Side-chain edits in a nanobody against a PIN domain protein

The target was a PIN domain-containing protein from a Cyclobacteriaceae bacterium.

Target sequence: MEKLFLDTNLLLDFVLDRKPFSDQAERIIQLRFTHKKRLFTSALSIANVAYVVRKAGQNPFQVIAEMMDWVEIVNLTKAEFSQTIKSTFKDFEDALQFYTALEVGADVIITRDLKDFSSSSIPVNSPTQYLRTIKE

Starting nanobody, numbered sequentially along the chain: QVQLQESGGGLVQAGGSLRLSCAGSGRIFSLVSLAWFRQAPGKEREFVSSIFSKERFQVYRDSVKGRFTIARDNAANAVYLQMNSLKPEDTAVYYCAASGLRSEDTYWGQGTQVTVSS

All structures and changes in binding described here were predicted by computation, and none was measured.

The first candidate carried the edit R56T in CDR2 and ranked worse than the starting design, which remained the template. The binder's R56 had formed a salt bridge with target E66, hydrogen-bonded to Q58 and the backbone of V15, and rested against V63 and E66. With threonine, no reliable binding arrangement emerged. Its short side chain probably replaced neither the polar bonds nor the packing.

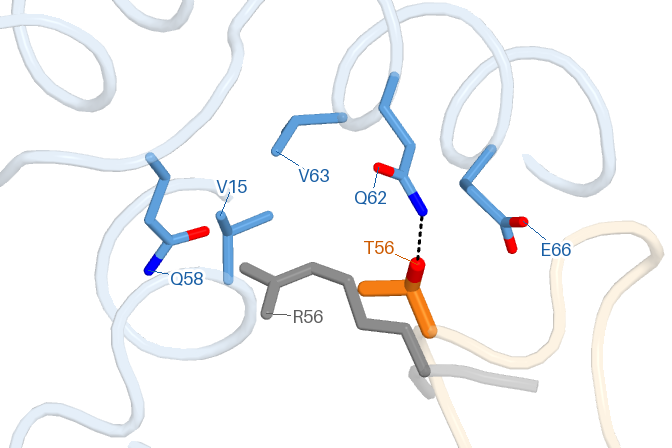
R56T near target V15, Q58, V63 and E66, with the old side chain gray, the new one orange and target residues blue. Here and below, any dashes link polar atoms that lie close in one sampled model; the text counts only contacts that most of the models share.

The second candidate combined F52I, V59K, G100Y and E104Y, and it also ranked worse. In the template, F52 lay against target F33 and W70, V59 against target F14, E26 and Q30, and E104 against target M1, while the backbone of G100 bonded to target R32. The edited binder could not be placed with confidence, and no single edit could be blamed.

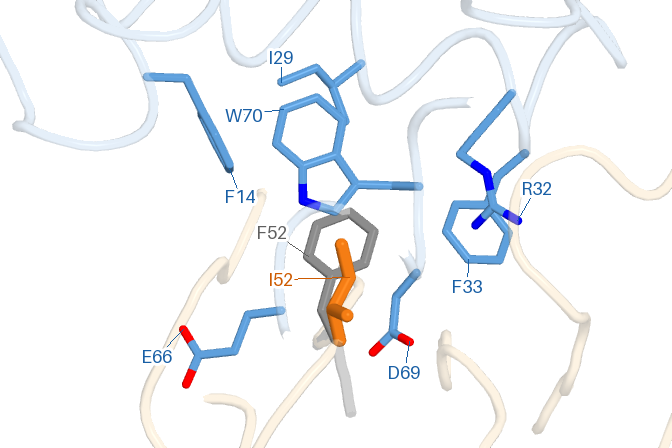
F52I laid onto the template's pose, near target F14, F33 and W70.

Together, L31P, R56Y, F57Y and S99Y gave a worse-ranking candidate. Binder residues L31 and S99 had only grazed the target, whereas F57 met target F14, V15 and E66, beside the bonds made by R56. Disturbing these CDR2 neighbours was a plausible cause, although the new complex was too uncertain to show it.

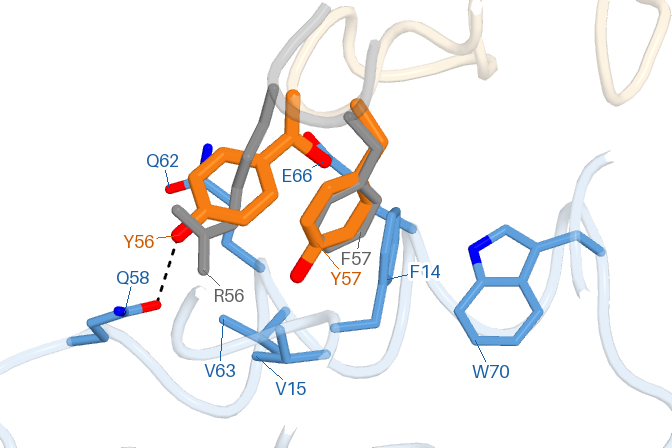
F57Y and R56Y near target F14, V15, Q58, V63 and E66.

On its own, F52V ranked worse than the template. It removed the ring that had met target F33 and W70, and left no dependable pose. Valine is also hydrophobic, but was probably too small to reach both aromatic partners.

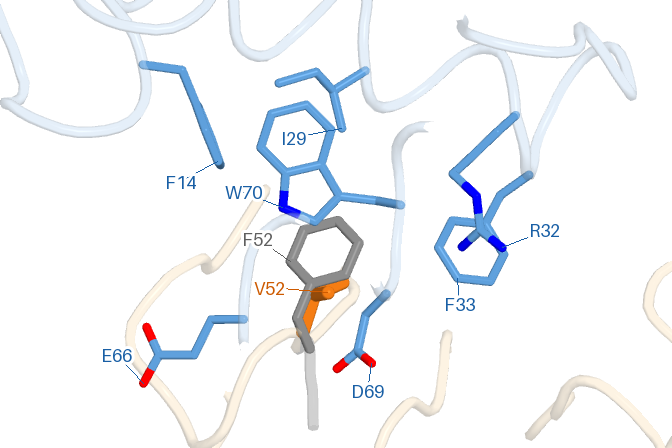
F52V laid onto the template's pose, near target F33, D69 and W70.

The candidate with R56L ranked better and became the template. Leucine gave up arginine's salt bridge and its hydrogen bonds to target V15 and Q58, but packed against Q62, V63 and E66 and made a backbone hydrogen bond to E66. Nearby, binder F52 gained contact with target E66, while binder K54 gained contact with target A65 and a backbone bond to E66. Set beside the threonine result, this suggested that charge was dispensable here if the side chain offered enough suitably shaped nonpolar surface.

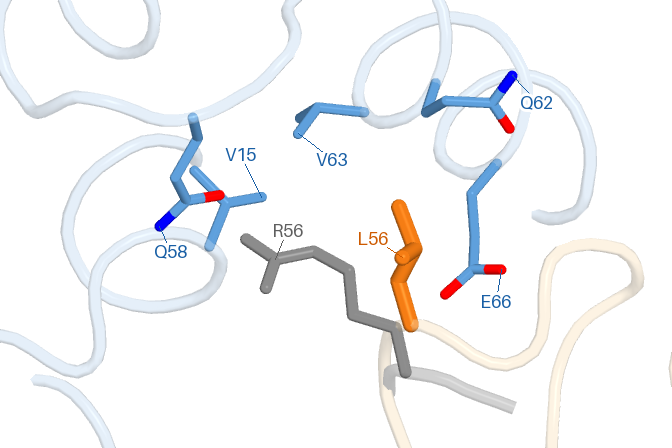
R56L near target Q58, Q62, V63 and E66.

Adding S103E in CDR3 made the design rank worse. The serine had lain at the fringe of target M1, R32 and K36, and glutamate found no lasting partner despite those two basic residues. Packing was also lost between binder K54 and target A65, binder L101 and target V71, and binder E104 and target M1. Nearby opposite charges evidently did not guarantee a salt bridge.

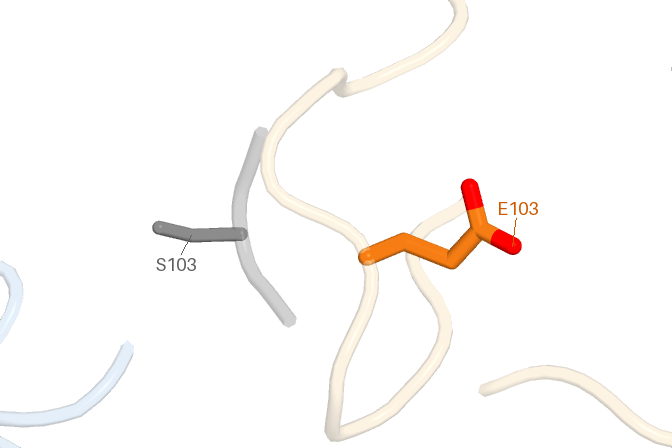
S103E with the old binder laid onto the new pose, and no target residue close enough to be drawn.

The CDR1 edit S33D ranked far worse. The binder's serine had sat against the ring of target F33, and with aspartate the complex could not be reliably predicted. Burying a carboxylate against a nonpolar ring strips away its water without supplying a partner, which may explain the large drop.

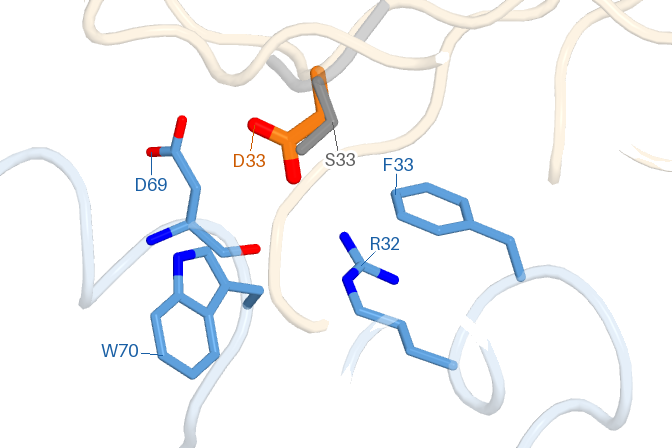
S33D laid onto the template's pose, near target R32, F33, D69 and W70.

A candidate bearing F52I, E55K, G100Q and L101N likewise ranked far worse. Binder F52 had touched target F33, E66, D69 and W70, and binder L101 had touched target W70, V71 and E72. Backbone bonds had joined E55 to target E66, and both G100 and L101 to target R32. No trustworthy pose remained. Reducing two hydrophobic contacts at once may have mattered, but the four effects could not be separated.

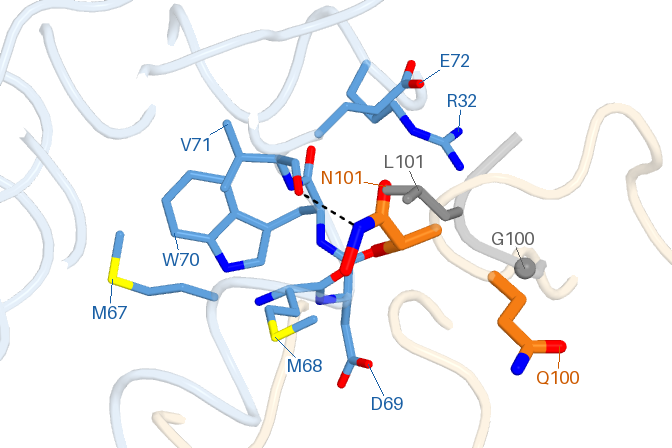
L101N and G100Q near target R32, W70, V71 and E72.

With F57V alone, the design ranked far worse. The phenylalanine had spanned target F14, V15, V63 and E66 while its backbone bonded to E66. The valine variant had no clear placement, probably because so small a side chain could not cover this largely hydrophobic patch.

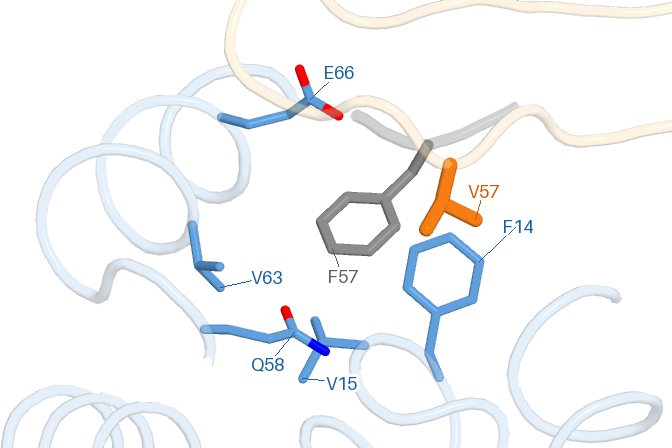
F57V laid onto the template's pose, near target F14, V15, V63 and E66.

The combination of F57Y, S99N, G100A and S103D ranked far worse too. It added a hydroxyl to the ring facing target F14, V15 and V63, a methyl group to the glycine bonded to target R32, and new polar groups at two peripheral serines. Without a credible complex, the contacts could not identify the cause.

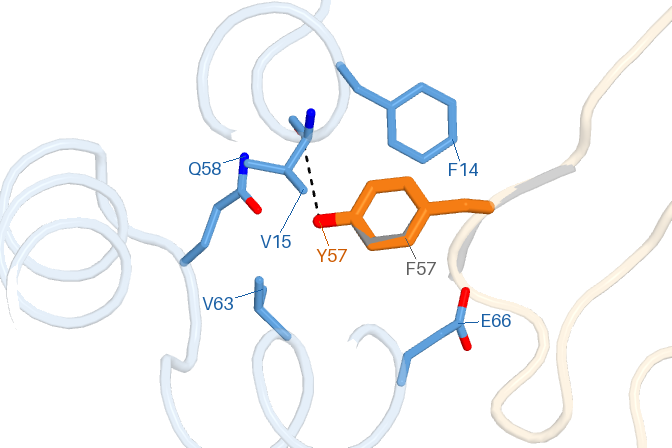
F57Y near target F14, V15, Q58, V63 and E66.

Next came K54Y, which ranked worse. Like lysine, tyrosine lay against target A65 and E66 and kept the backbone hydrogen bond to E66, so the contacts did not explain the decline.

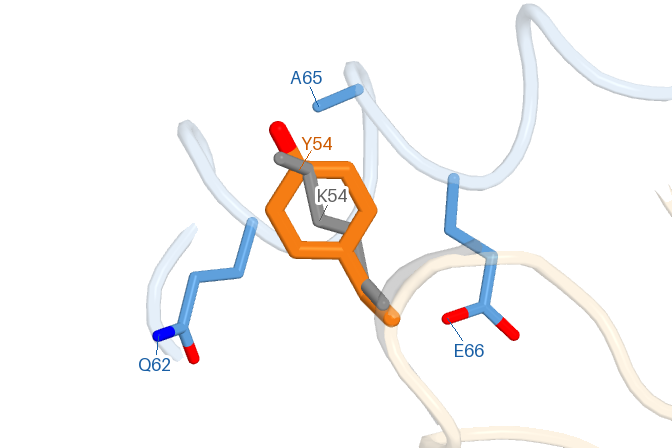
K54Y near target Q62, A65 and E66.

The edit S103G left the ranking about the same and was not kept. Serine's glancing approach to target M1, R32 and K36 gave way to no consistent contact, suggesting that its side chain had contributed little.

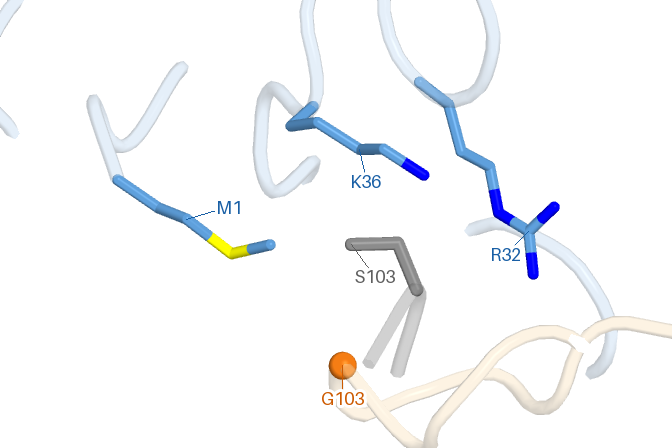
S103G near target M1, R32 and K36.

The same substitution in CDR2, S53G, ranked far worse. This serine had hydrogen-bonded to target D69 through both its backbone and its side chain, and the glycine variant gave no convincing pose. Glycine removes the hydroxyl and makes a loop more flexible, and either effect could have undermined the attachment to D69.

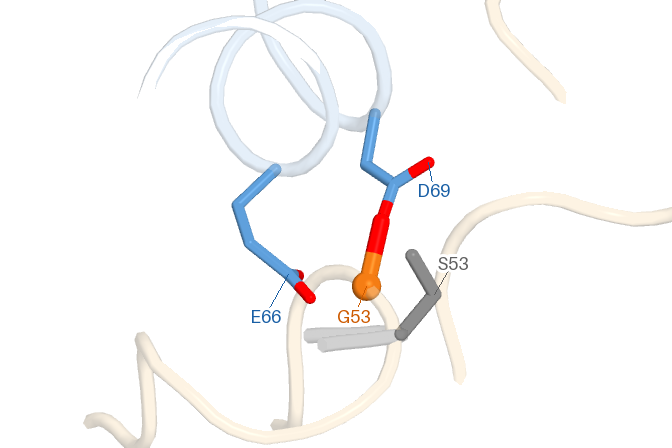
S53G near target E66 and D69.

The L101Y candidate ranked worse than the template. Tyrosine kept the backbone bond to target R32 and the contact with E72, but exchanged W70 and V71 for M68. Binder F57 also lost target V63, and binder E104 lost target M1. The larger ring may have shifted the binder enough to loosen other parts of the interface.

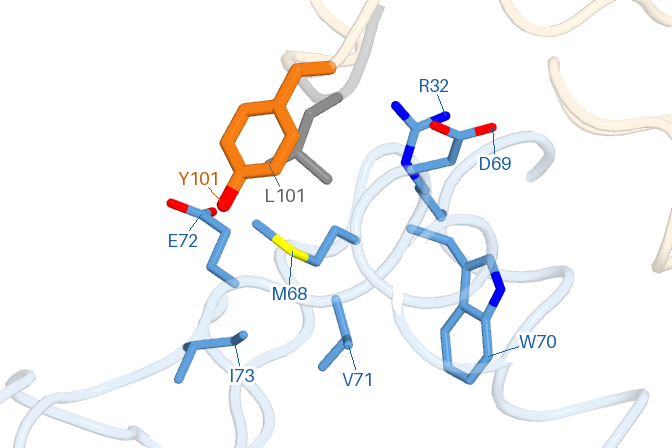
L101Y near target R32, M68, W70, V71 and E72.

A candidate combining S33T, K54L, S99F and L101I ranked far better, and all four edits joined R56L in the template. T33 maintained the contact with target F33, and F99 now met that ring too, where serine had only brushed target R32. L54 kept lysine's contacts with target A65 and E66 and added Q62. I101 retained the backbone bond to target R32 but lost the packing against W70, V71 and E72, while binder F52 gained target F14. Fuller nonpolar coverage of target F33 and the helix bearing E66 was a reasonable explanation, though none of these edits was tested alone.

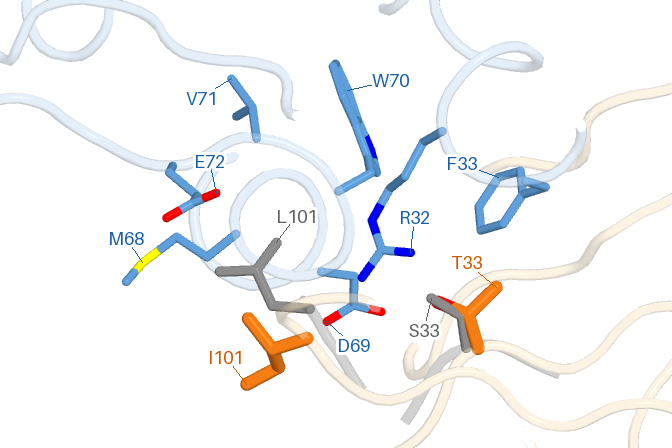
L101I and S33T near target R32, F33, W70, V71 and E72.

On this template, F57Y by itself ranked worse. Tyrosine kept the contacts with target F14, V15 and E66 and added hydrogen bonds to Q58 and the backbone of V15, but it lost V63. The new bonds apparently did not repay the lost packing and the cost of taking a hydroxyl out of water.

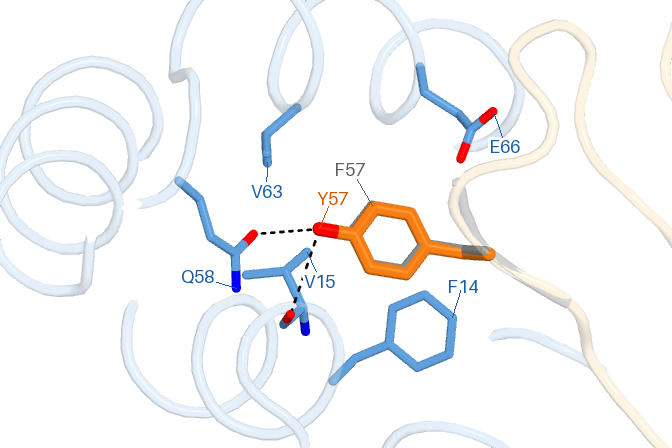
F57Y beside target F14, V15, Q58 and V63.

With E55G, the design ranked better, and the edit was carried forward. Glycine preserved glutamate's only interaction, a backbone hydrogen bond to target E66, although binder L54 no longer packed against target A65, nor binder F57 against target E66. These contacts did not account for the gain. Removing a negative charge near target E66, or letting the loop turn more easily, might have helped.

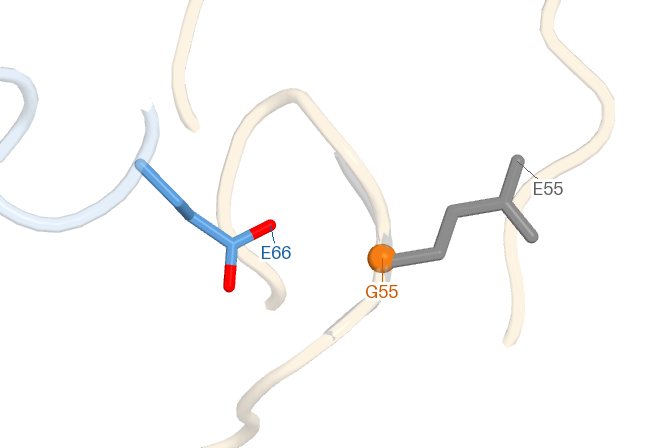
E55G near target E66.

Repeated on the updated template, F57V ranked worse. Valine kept the contact with target F14 and the backbone bond to E66, but no longer reached V15 or V63. This supported the earlier inference that the patch called for a larger hydrophobic side chain.

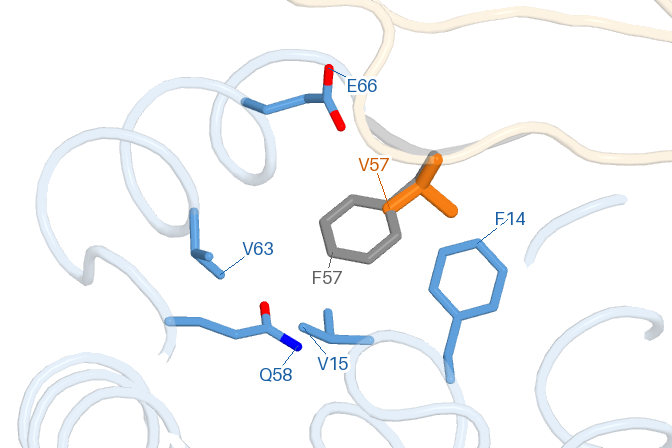
F57V near target F14, V15, V63 and E66.

The best design overall carried S33T, K54L, E55G, R56L, S99F and L101I. It ranked far better than the starting nanobody, and its interface was predicted with confidence.

Final sequence: QVQLQESGGGLVQAGGSLRLSCAGSGRIFSLVTLAWFRQAPGKEREFVSSIFSLGLFQVYRDSVKGRFTIARDNAANAVYLQMNSLKPEDTAVYYCAAFGIRSEDTYWGQGTQVTVSS

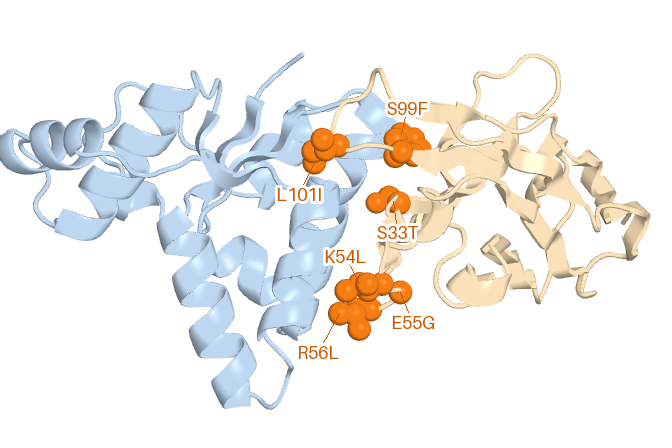
The final complex, with the target pale blue, the binder pale orange and the side chains that differ from the start as orange spheres.

Against this target, the predictions favored a binder that surrounded target F33 with uncharged, largely aromatic side chains: T33, F37, F47, S50, F52 and F99. They preferred phenylalanine at binder position 52, which also reached target W70, and at position 57, which covered target F14, V15 and V63. Between these rings, the best CDR2 had S53 bonded to target D69, followed by leucine, glycine and leucine, all with backbone bonds to target E66. In CDR3, the backbones of G100 and I101 held target R32. Binder Y60 bonded to target E26 and Q30, and salt bridges joined binder D62 to target R27 and binder K65 to target D23 and E26, though no edit tested these framework positions.

The predictions argued against shrinking either CDR2 phenylalanine, adding a hydroxyl at binder position 57, or removing the one at 53. They also disfavored acidic residues at binder positions 33 and 103, threonine at 56, and tyrosine at 54 or 101. On the whole, they favored well-fitted nonpolar packing around preserved hydrogen bonds to target R32, E66 and D69.